The target was a DUF1287 domain-containing protein from an unclassified Mesorhizobium, possibly a single domain of it.

Target sequence: MRTSTTAGCPISPCSSNGGGASLAVSDDPADYQPGDLVTQMLPGNLTHIAIVSTNRSTEAPERPLVIHNIGRGAREEDTLFVFRRTGHFRFAPA

Starting nanobody (VHH), numbered sequentially along the chain: QVQLVESGGGLVQAEGSLRLSCLVSGDIEDWNIIGWYRQAPGKQREFVARIYSKGNTYYADSVRGRFTISKDNSKKTLYLQMGSLQPEDTAVYYCRLRSYYDYWGQGTQVTVSS

Backbone model:
Amino acid sequence: MRTSTTAGCPISPCSSNGGGASLAVSDDPADYQPGDLVTQMLPGNLTHIAIVSTNRSTEAPERPLVIHNIGRGAREEDTLFVFRRTGHFRFAPA
Amino acid sequence: QVQLVESGGGLVQAEGSLRLSCLVSGDIEDWNIIGWYRQAPGKQREFVARIYSKGNTYYADSVRGRFTISKDNSKKTLYLQMGSLQPEDTAVYYCRLRSYYDYWGQGTQVTVSS
Repeated sequence: MRTSTTAGCPISPCSSNGGGASLAVSDDPADYQPGDLVTQMLPGNLTHIAIVSTNRSTEAPERPLVIHNIGRGAREEDTLFVFRRTGHFRFAPA
Repeated sequence: QVQLVESGGGLVQAEGSLRLSCLVSGDIEDWNIIGWYRQAPGKQREFVARIYSKGNTYYADSVRGRFTISKDNSKKTLYLQMGSLQPEDTAVYYCRLRSYYDYWGQGTQVTVSS
């Protein structure tokens, strides 16, 4: 079993009292907005957190890119629908 | 091992119709994104249509209203119904499955004569 290594937050969702909401894990790219958090299962049963970007895929503009760190620093990639999504969370404006 | 096999291409007169099929074989755990691309002689491969696992669809502007993508999960088959075909639609049409690995079929030729 692999776990997150040196950087990154535990995969627990934020408390409901923190201004965030747990949303359905949608298969529709239109349901994801910039700033949303998504948890995903990478190959090898590794769970990661990604942030939905303001930038969109040039190949498929309906998909936002995600920003994540899988051990090689922050990357912005078109992987929202490549890895299995396990959670979706949105934080209210301050 | 995953394989994509396109069929249904051929020669058709302008304003005609064709239906393309793409049979997906092998062990696939996730059909999140599957679609059609095409490549005309001397041009870059371009997006035609894609369908997500929920069934929502997206089309290139050049084919919207004329082409319909659909799938039958029980038969592991993707379809492209092409109507109002024009000579500009002449191309090799490819099926693509985007999962952890990126899978492409070998293509099927569609030729639209004027």

Structures and effects alike were computational, so every verdict came from prediction rather than from an assay.

## Candidate 1: Tyr52Trp

Replacing the binder's CDR2 residue Tyr52 with tryptophan was predicted to be strongly deleterious relative to the starting sequence, the initial working design. The tyrosine had rested against target Pro29, Glu62, Arg63 and Phe81 and hydrogen-bonded to Glu62 and Arg63. The variant could not be placed reliably, perhaps because the indole was too bulky or lacked the hydroxyl.

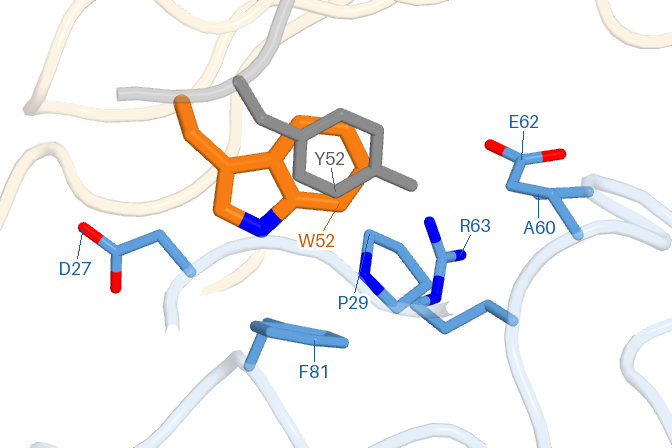
Tyr52Trp beside target Pro29, Glu62, Arg63 and Phe81, with the old side chain gray, the new one orange and the target blue. In every panel, a dashed line is a polar contact in that particular model; the text follows the consensus of the predictions, so the two can differ.

## Candidate 2: Arg50Ile

Arg50Ile, also in CDR2, had a strongly deleterious predicted effect. Although close to the like charge of target Arg63, the arginine had formed a salt bridge with Glu62, hydrogen-bonded to the Glu59 backbone and touched Ala60. Isoleucine could supply neither polar interaction, which probably explained why no dependable complex emerged.

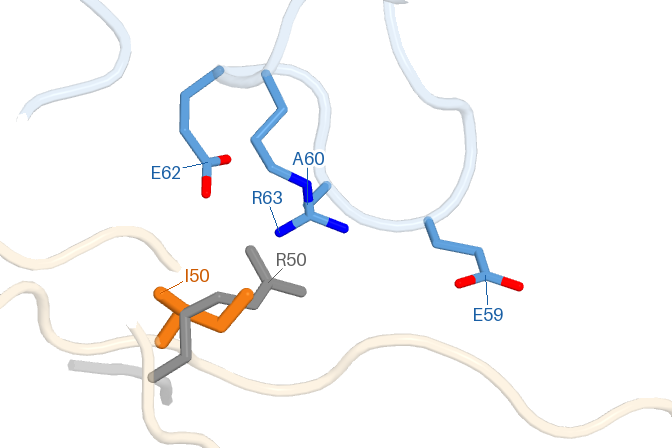
Arg50Ile with target Glu59, Ala60, Glu62 and Arg63.

## Candidate 3: Asn32Val and Tyr52Asn

Together, Asn32Val in CDR1 and Tyr52Asn were predicted to be strongly deleterious, and the binding geometry became uncertain. Valine could not reproduce a side-chain hydrogen bond from Asn32 to the backbone of target Phe81, while asparagine removed the ring at binder position 52. Either loss could have been responsible.

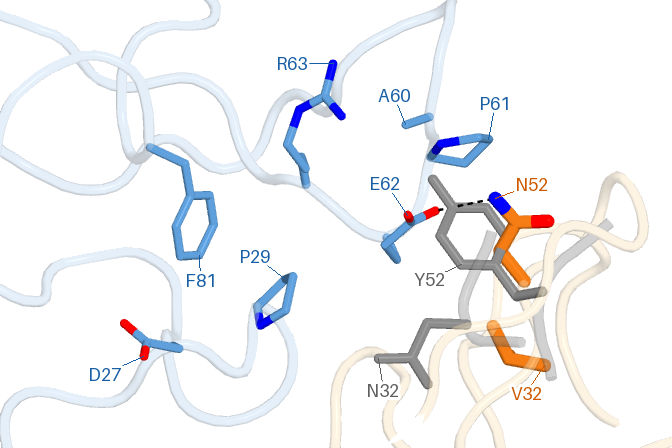
Asn32Val and Tyr52Asn near target Pro29, Glu62, Arg63 and Phe81.

## Candidate 4: Tyr100Phe

In CDR3, Tyr100Phe was predicted to be neutral and was not retained. Phenylalanine lay against target Pro43 and Phe83 just as tyrosine had, suggesting that the hydroxyl added little in this design.

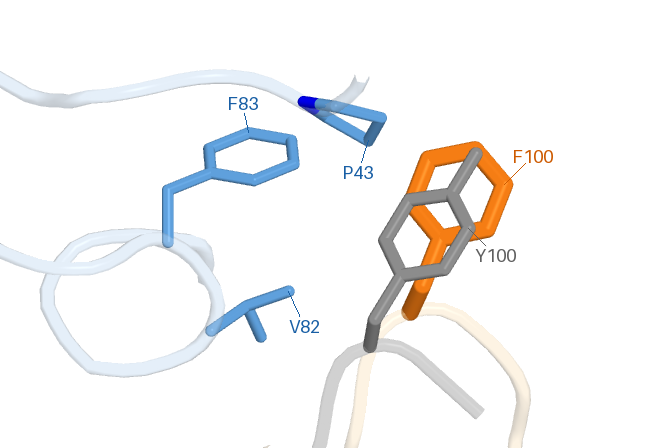
Tyr100Phe with target Pro43, Val82 and Phe83.

## Candidate 5: Tyr58Asp

The prediction for Tyr58Asp in CDR2 was strongly deleterious. Tyrosine had leaned on target Glu62, whereas the variant had no well-defined placement. Aspartate presumably both removed that contact surface and brought a repelling charge toward the glutamate.

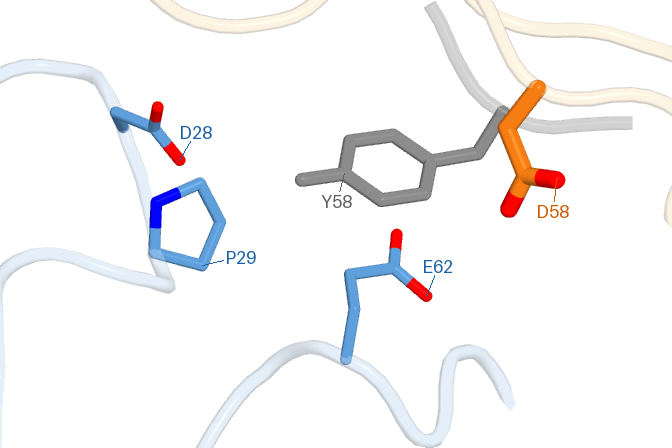
Tyr58Asp with target Asp28, Pro29 and Glu62.

## Candidate 6: Tyr58Leu and Tyr100Val

Combining Tyr58Leu with Tyr100Val was predicted to be deleterious. Aliphatic side chains replaced the rings that had met target Glu62 and target Pro43 and Phe83, respectively. Reduced packing was a plausible cause, but the modelled complex was unreliable and the two effects could not be separated.

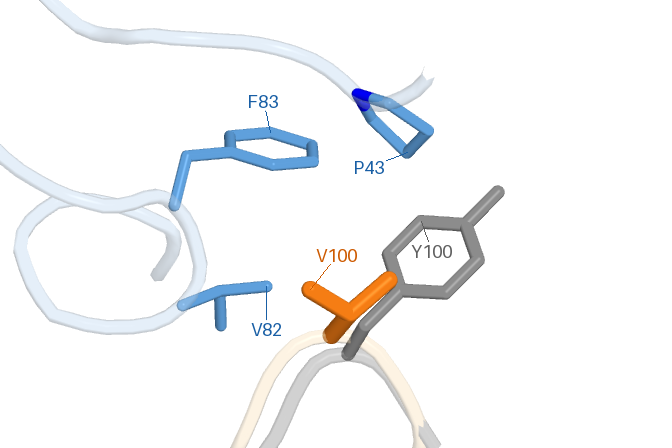
Tyr100Val with target Pro43, Val82 and Phe83.

## Candidate 7: Tyr52Leu

Tyr52Leu was predicted to be strongly deleterious, with no trustworthy arrangement of the two chains. Leucine offered hydrophobic bulk, but neither a flat ring for target Pro29 and Phe81 nor a hydrogen-bonding group for Glu62 and Arg63. Hydrophobicity alone appeared insufficient.

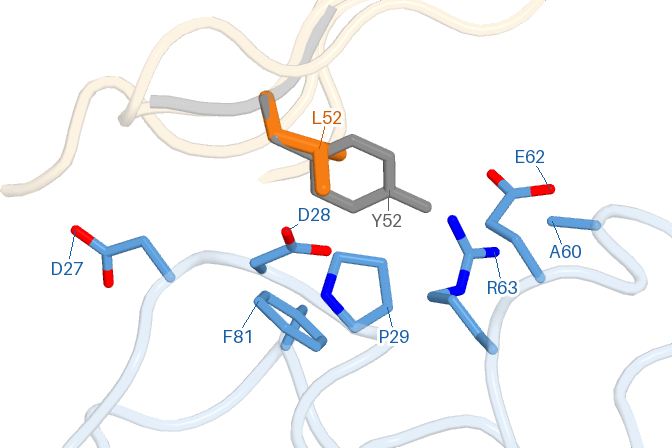
Tyr52Leu laid onto the earlier design's pose, near target Pro29, Glu62, Arg63 and Phe81.

## Candidate 8: Tyr52Phe

For Tyr52Phe, the predicted effect was strongly deleterious, and the docking was again uncertain. Because this replacement removed only the hydroxyl, it pointed to the hydrogen bonds with target Glu62 and Arg63 as a key requirement. That reading also fitted the tryptophan, asparagine and leucine variants, none of which could put a hydroxyl in the same place.

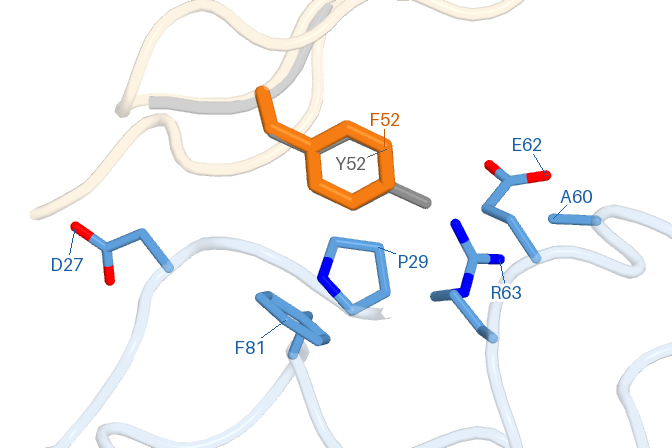
Tyr52Phe laid onto the earlier design's pose, near target Pro29, Glu62, Arg63 and Phe81.

## Candidate 9: Asp30Tyr and Lys54Thr

Asp30Tyr in CDR1 and Lys54Thr in CDR2 were jointly predicted to be beneficial, and this candidate became the working design. Asp30 had made no consistent contact, whereas tyrosine lay against target Phe83 and Arg84 and hydrogen-bonded to Arg85. Thr54 kept the lysine's contact with target Asp27 and added Asp28. Elsewhere, binder Asn56 gained a hydrogen bond to target Asp28, and binder Arg98 met target Val82. The interface had broadened, although this comparison could not apportion the credit.

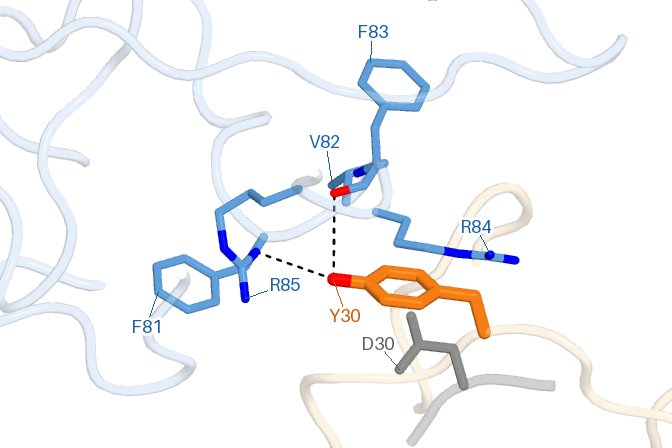
Asp30Tyr with target Phe83, Arg84 and Arg85.

## Candidate 10: Tyr100Ser

Tyr100Ser was neutral in the prediction and was not carried forward. Packing against target Pro43 and Phe83 gave way to a backbone-to-backbone hydrogen bond with Val82. Such a bond needs no particular side chain and may have offset the loss of the ring.

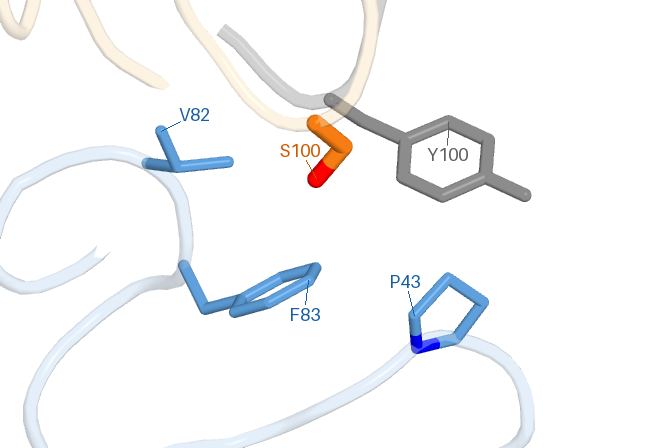
Tyr100Ser with target Pro43, Val82 and Phe83.

## Candidate 11: Tyr30Ala

Shortening the new tyrosine through Tyr30Ala was predicted to be deleterious. Alanine made no lasting contact, forfeiting the packing on target Phe83 and Arg84 and the hydrogen bond to Arg85. Since Thr54 remained, this candidate isolated a contribution from the Tyr30 side chain, probably through its reach to that segment.

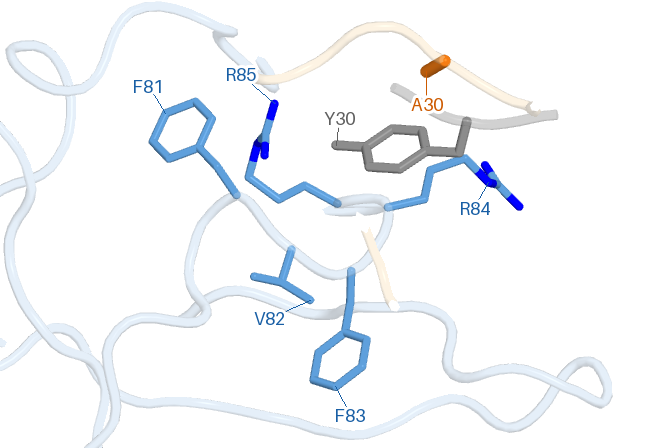
Tyr30Ala with target Phe83, Arg84 and Arg85.

## Candidate 12: Tyr52Phe and Ser53Arg

Pairing Tyr52Phe with Ser53Arg in CDR2 was predicted to be strongly deleterious and yielded no credible complex. Ser53 had touched and hydrogen-bonded to target Asp27, with which arginine might in principle form a salt bridge. However, removing the Tyr52 hydroxyl had already been very costly alone, so the arginine's own effect remained unknown.

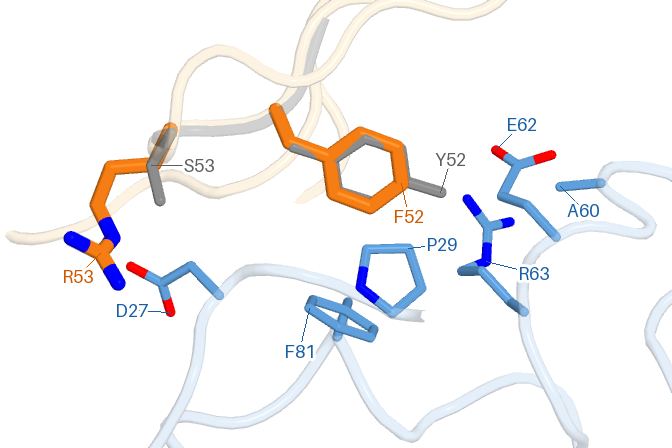
Tyr52Phe and Ser53Arg laid onto the earlier design's pose, near target Asp27, Glu62, Arg63 and Phe81.

## Candidate 13: Tyr30Trp and Tyr58Leu

Tyr30Trp with Tyr58Leu gave a strongly deleterious prediction and an unresolved binding mode. Tryptophan may have fitted poorly against target Phe83, Arg84 and Arg85, or leucine may have covered Glu62 less well than tyrosine. Tyr58Leu had now appeared in two deleterious pairs, which made it suspect without isolating it.

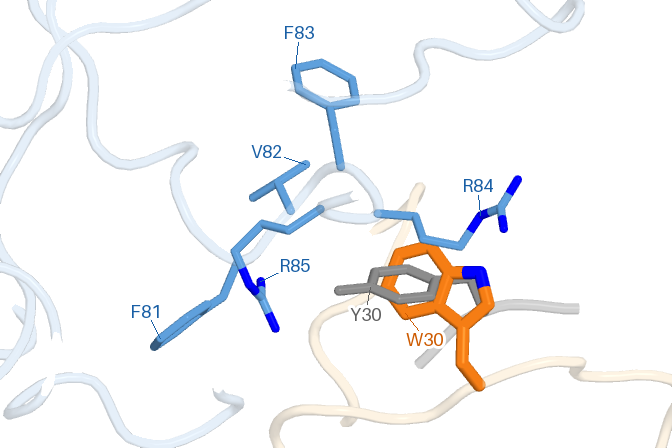
Tyr30Trp with target Phe83, Arg84 and Arg85.

## Candidate 14: Arg50Lys

Arg50Lys was predicted to be strongly deleterious. Lysine preserved the positive charge, yet the nanobody could not be positioned with confidence. Taken with the isoleucine result, this suggested that arginine's longer reach and branched guanidinium group were needed to engage target Glu62 and the Glu59 backbone at once.

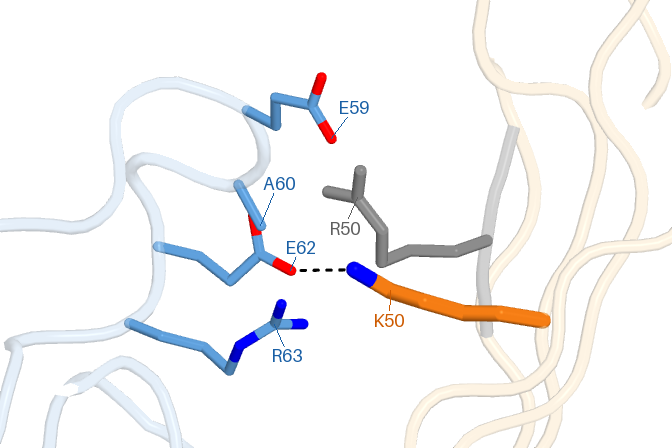
Arg50Lys with target Glu59, Ala60, Glu62 and Arg63.

## Candidate 15: Arg96Phe

A deleterious effect was predicted for Arg96Phe in CDR3. The salt bridge to target Glu59 disappeared, and phenylalanine found no stable contact in its place. Binder Tyr30 also lost its packing on target Arg84. The acidic partner apparently suited a cation better than a nonpolar ring.

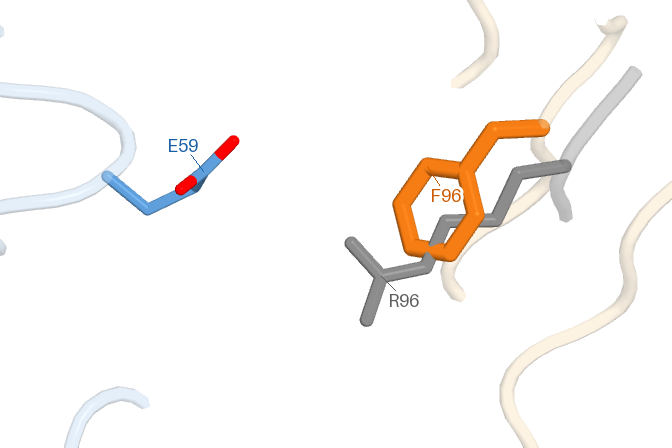
Arg96Phe with target Glu59.

## Candidate 16: Asn32Tyr

Asn32Tyr was predicted to be beneficial and entered the working design. Asparagine had by then touched only target Phe81, whereas tyrosine also reached Asp27, Arg84 and Arg85. Binder Glu29 gained a salt bridge with target Arg84, although binder Tyr30 lost its hydrogen bond to target Arg85. The wider coverage likely outweighed that loss, since aromatic rings pack well against both phenylalanine and arginine.

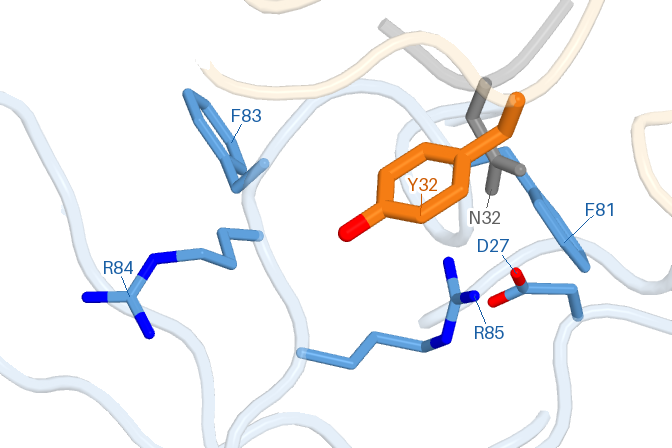
Asn32Tyr with target Asp27, Phe81, Arg84 and Arg85.

## Candidate 17: Arg98Tyr and Tyr100Arg

The CDR3 pair Arg98Tyr and Tyr100Arg was predicted to be neutral and was set aside. Tyr98 kept the hydrogen bond to the target Asp78 backbone and the contact with Val82, giving up the Asp78 salt bridge but also the like-charge approach to Arg63. Arg100 merely touched target Val82, without the tyrosine's backbone bond to it or its packing on Pro43 and Phe83. Binder Glu29 lost its salt bridge as well. Relief of repulsion may have balanced these losses.

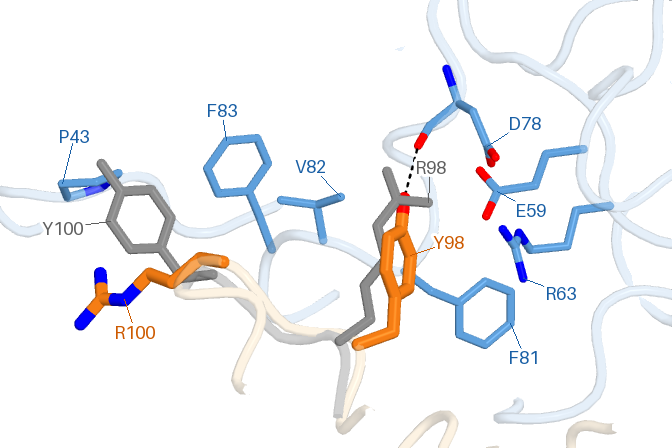
Arg98Tyr and Tyr100Arg near target Pro43, Arg63, Asp78, Val82 and Phe83.

## Candidate 18: Ile33Leu

Ile33Leu in CDR1 made no appreciable predicted difference, and isoleucine was kept. Both isomers rested on target Arg63 and Phe81, so either shape seemed acceptable. Binder Tyr32 lost contact with target Asp27 and Arg85, and binder Ser53 lost its hydrogen bond to target Asp27, without evident cost.

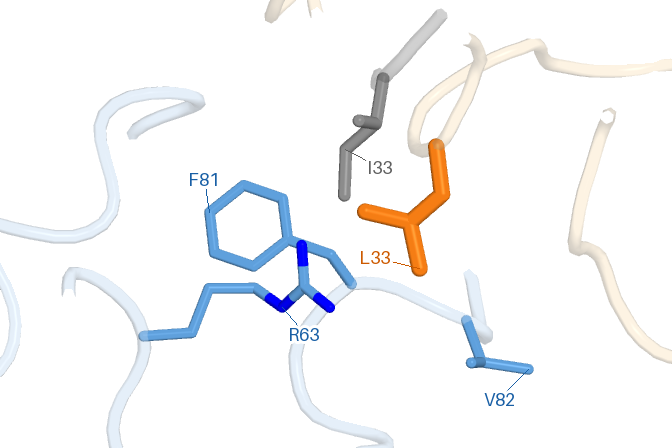
Ile33Leu with target Arg63, Phe81 and Val82.

## Candidate 19: Tyr101Gly

Tyr101Gly in CDR3 was predicted to be beneficial and was adopted. The tyrosine had had no persistent target contact, and glycine only grazed target Val82. Its binder neighbour Tyr100, however, gained hydrogen bonds to the backbones of target Met41 and Arg84 and packing against Leu42, while binder Glu29 lost its salt bridge to target Arg84. The benefit was probably indirect, with less bulk or greater flexibility letting the loop settle more closely.

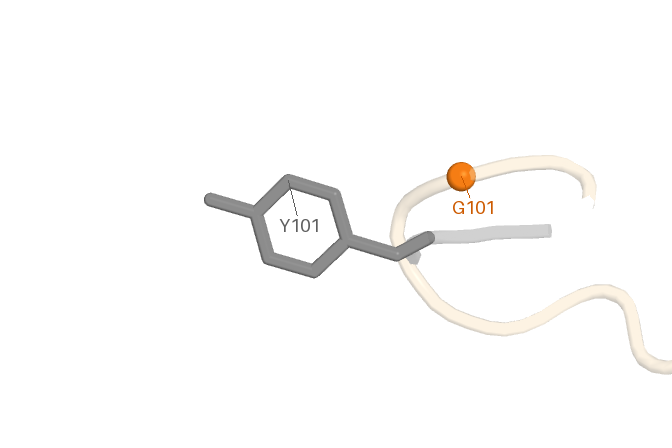
Tyr101Gly, with no target residue close enough to be drawn.

## The resulting design and the target's preferences

Candidate 19 was the best design overall, carrying Asp30Tyr, Asn32Tyr, Lys54Thr and Tyr101Gly. It was predicted to be far better than the starting nanobody, although confidence in its modelled interface was only moderate.

Final sequence: QVQLVESGGGLVQAEGSLRLSCLVSGDIEYWYIIGWYRQAPGKQREFVARIYSTGNTYYADSVRGRFTISKDNSKKTLYLQMGSLQPEDTAVYYCRLRSYGDYWGQGTQVTVSS

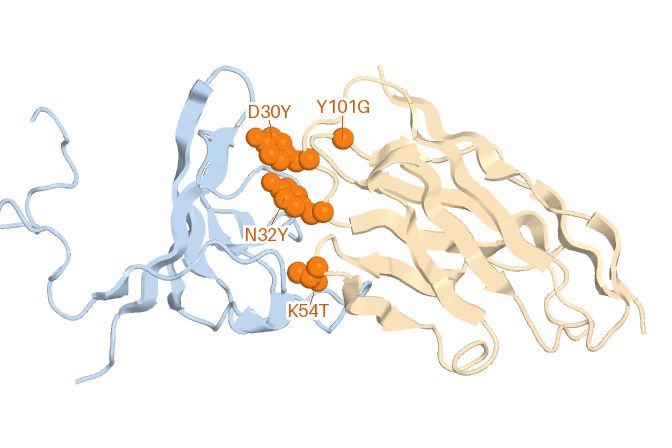
The final complex, with the target pale blue, the binder pale orange and side chains that differ from the start as orange spheres.

The predictions favored a precise polar core around target Glu59, Glu62 and Arg63. It called for tyrosine at binder position 52, apparently for its hydroxyl, and arginine at 50, where charge alone was insufficient. Binder Arg96 was preferred to a nonpolar ring opposite target Glu59, and binder Tyr58 was best left against target Glu62.

Gains came around that core. The predictions favored tyrosines at binder positions 30 and 32, facing the target segment from Phe81 to Arg85, and glycine at 101, which seemed to let Tyr100 engage more of the target. Binder Thr54 sat against target Asp27 and Asp28, but its separate value was untested. Binder position 33 accepted isoleucine or leucine, and position 100 tolerated varied side chains before the glycine was introduced. The changes to avoid, on these predictions, were even conservative replacements of binder Tyr52 or Arg50, aspartate at 58, loss of the cation at 96 and truncation of Tyr30.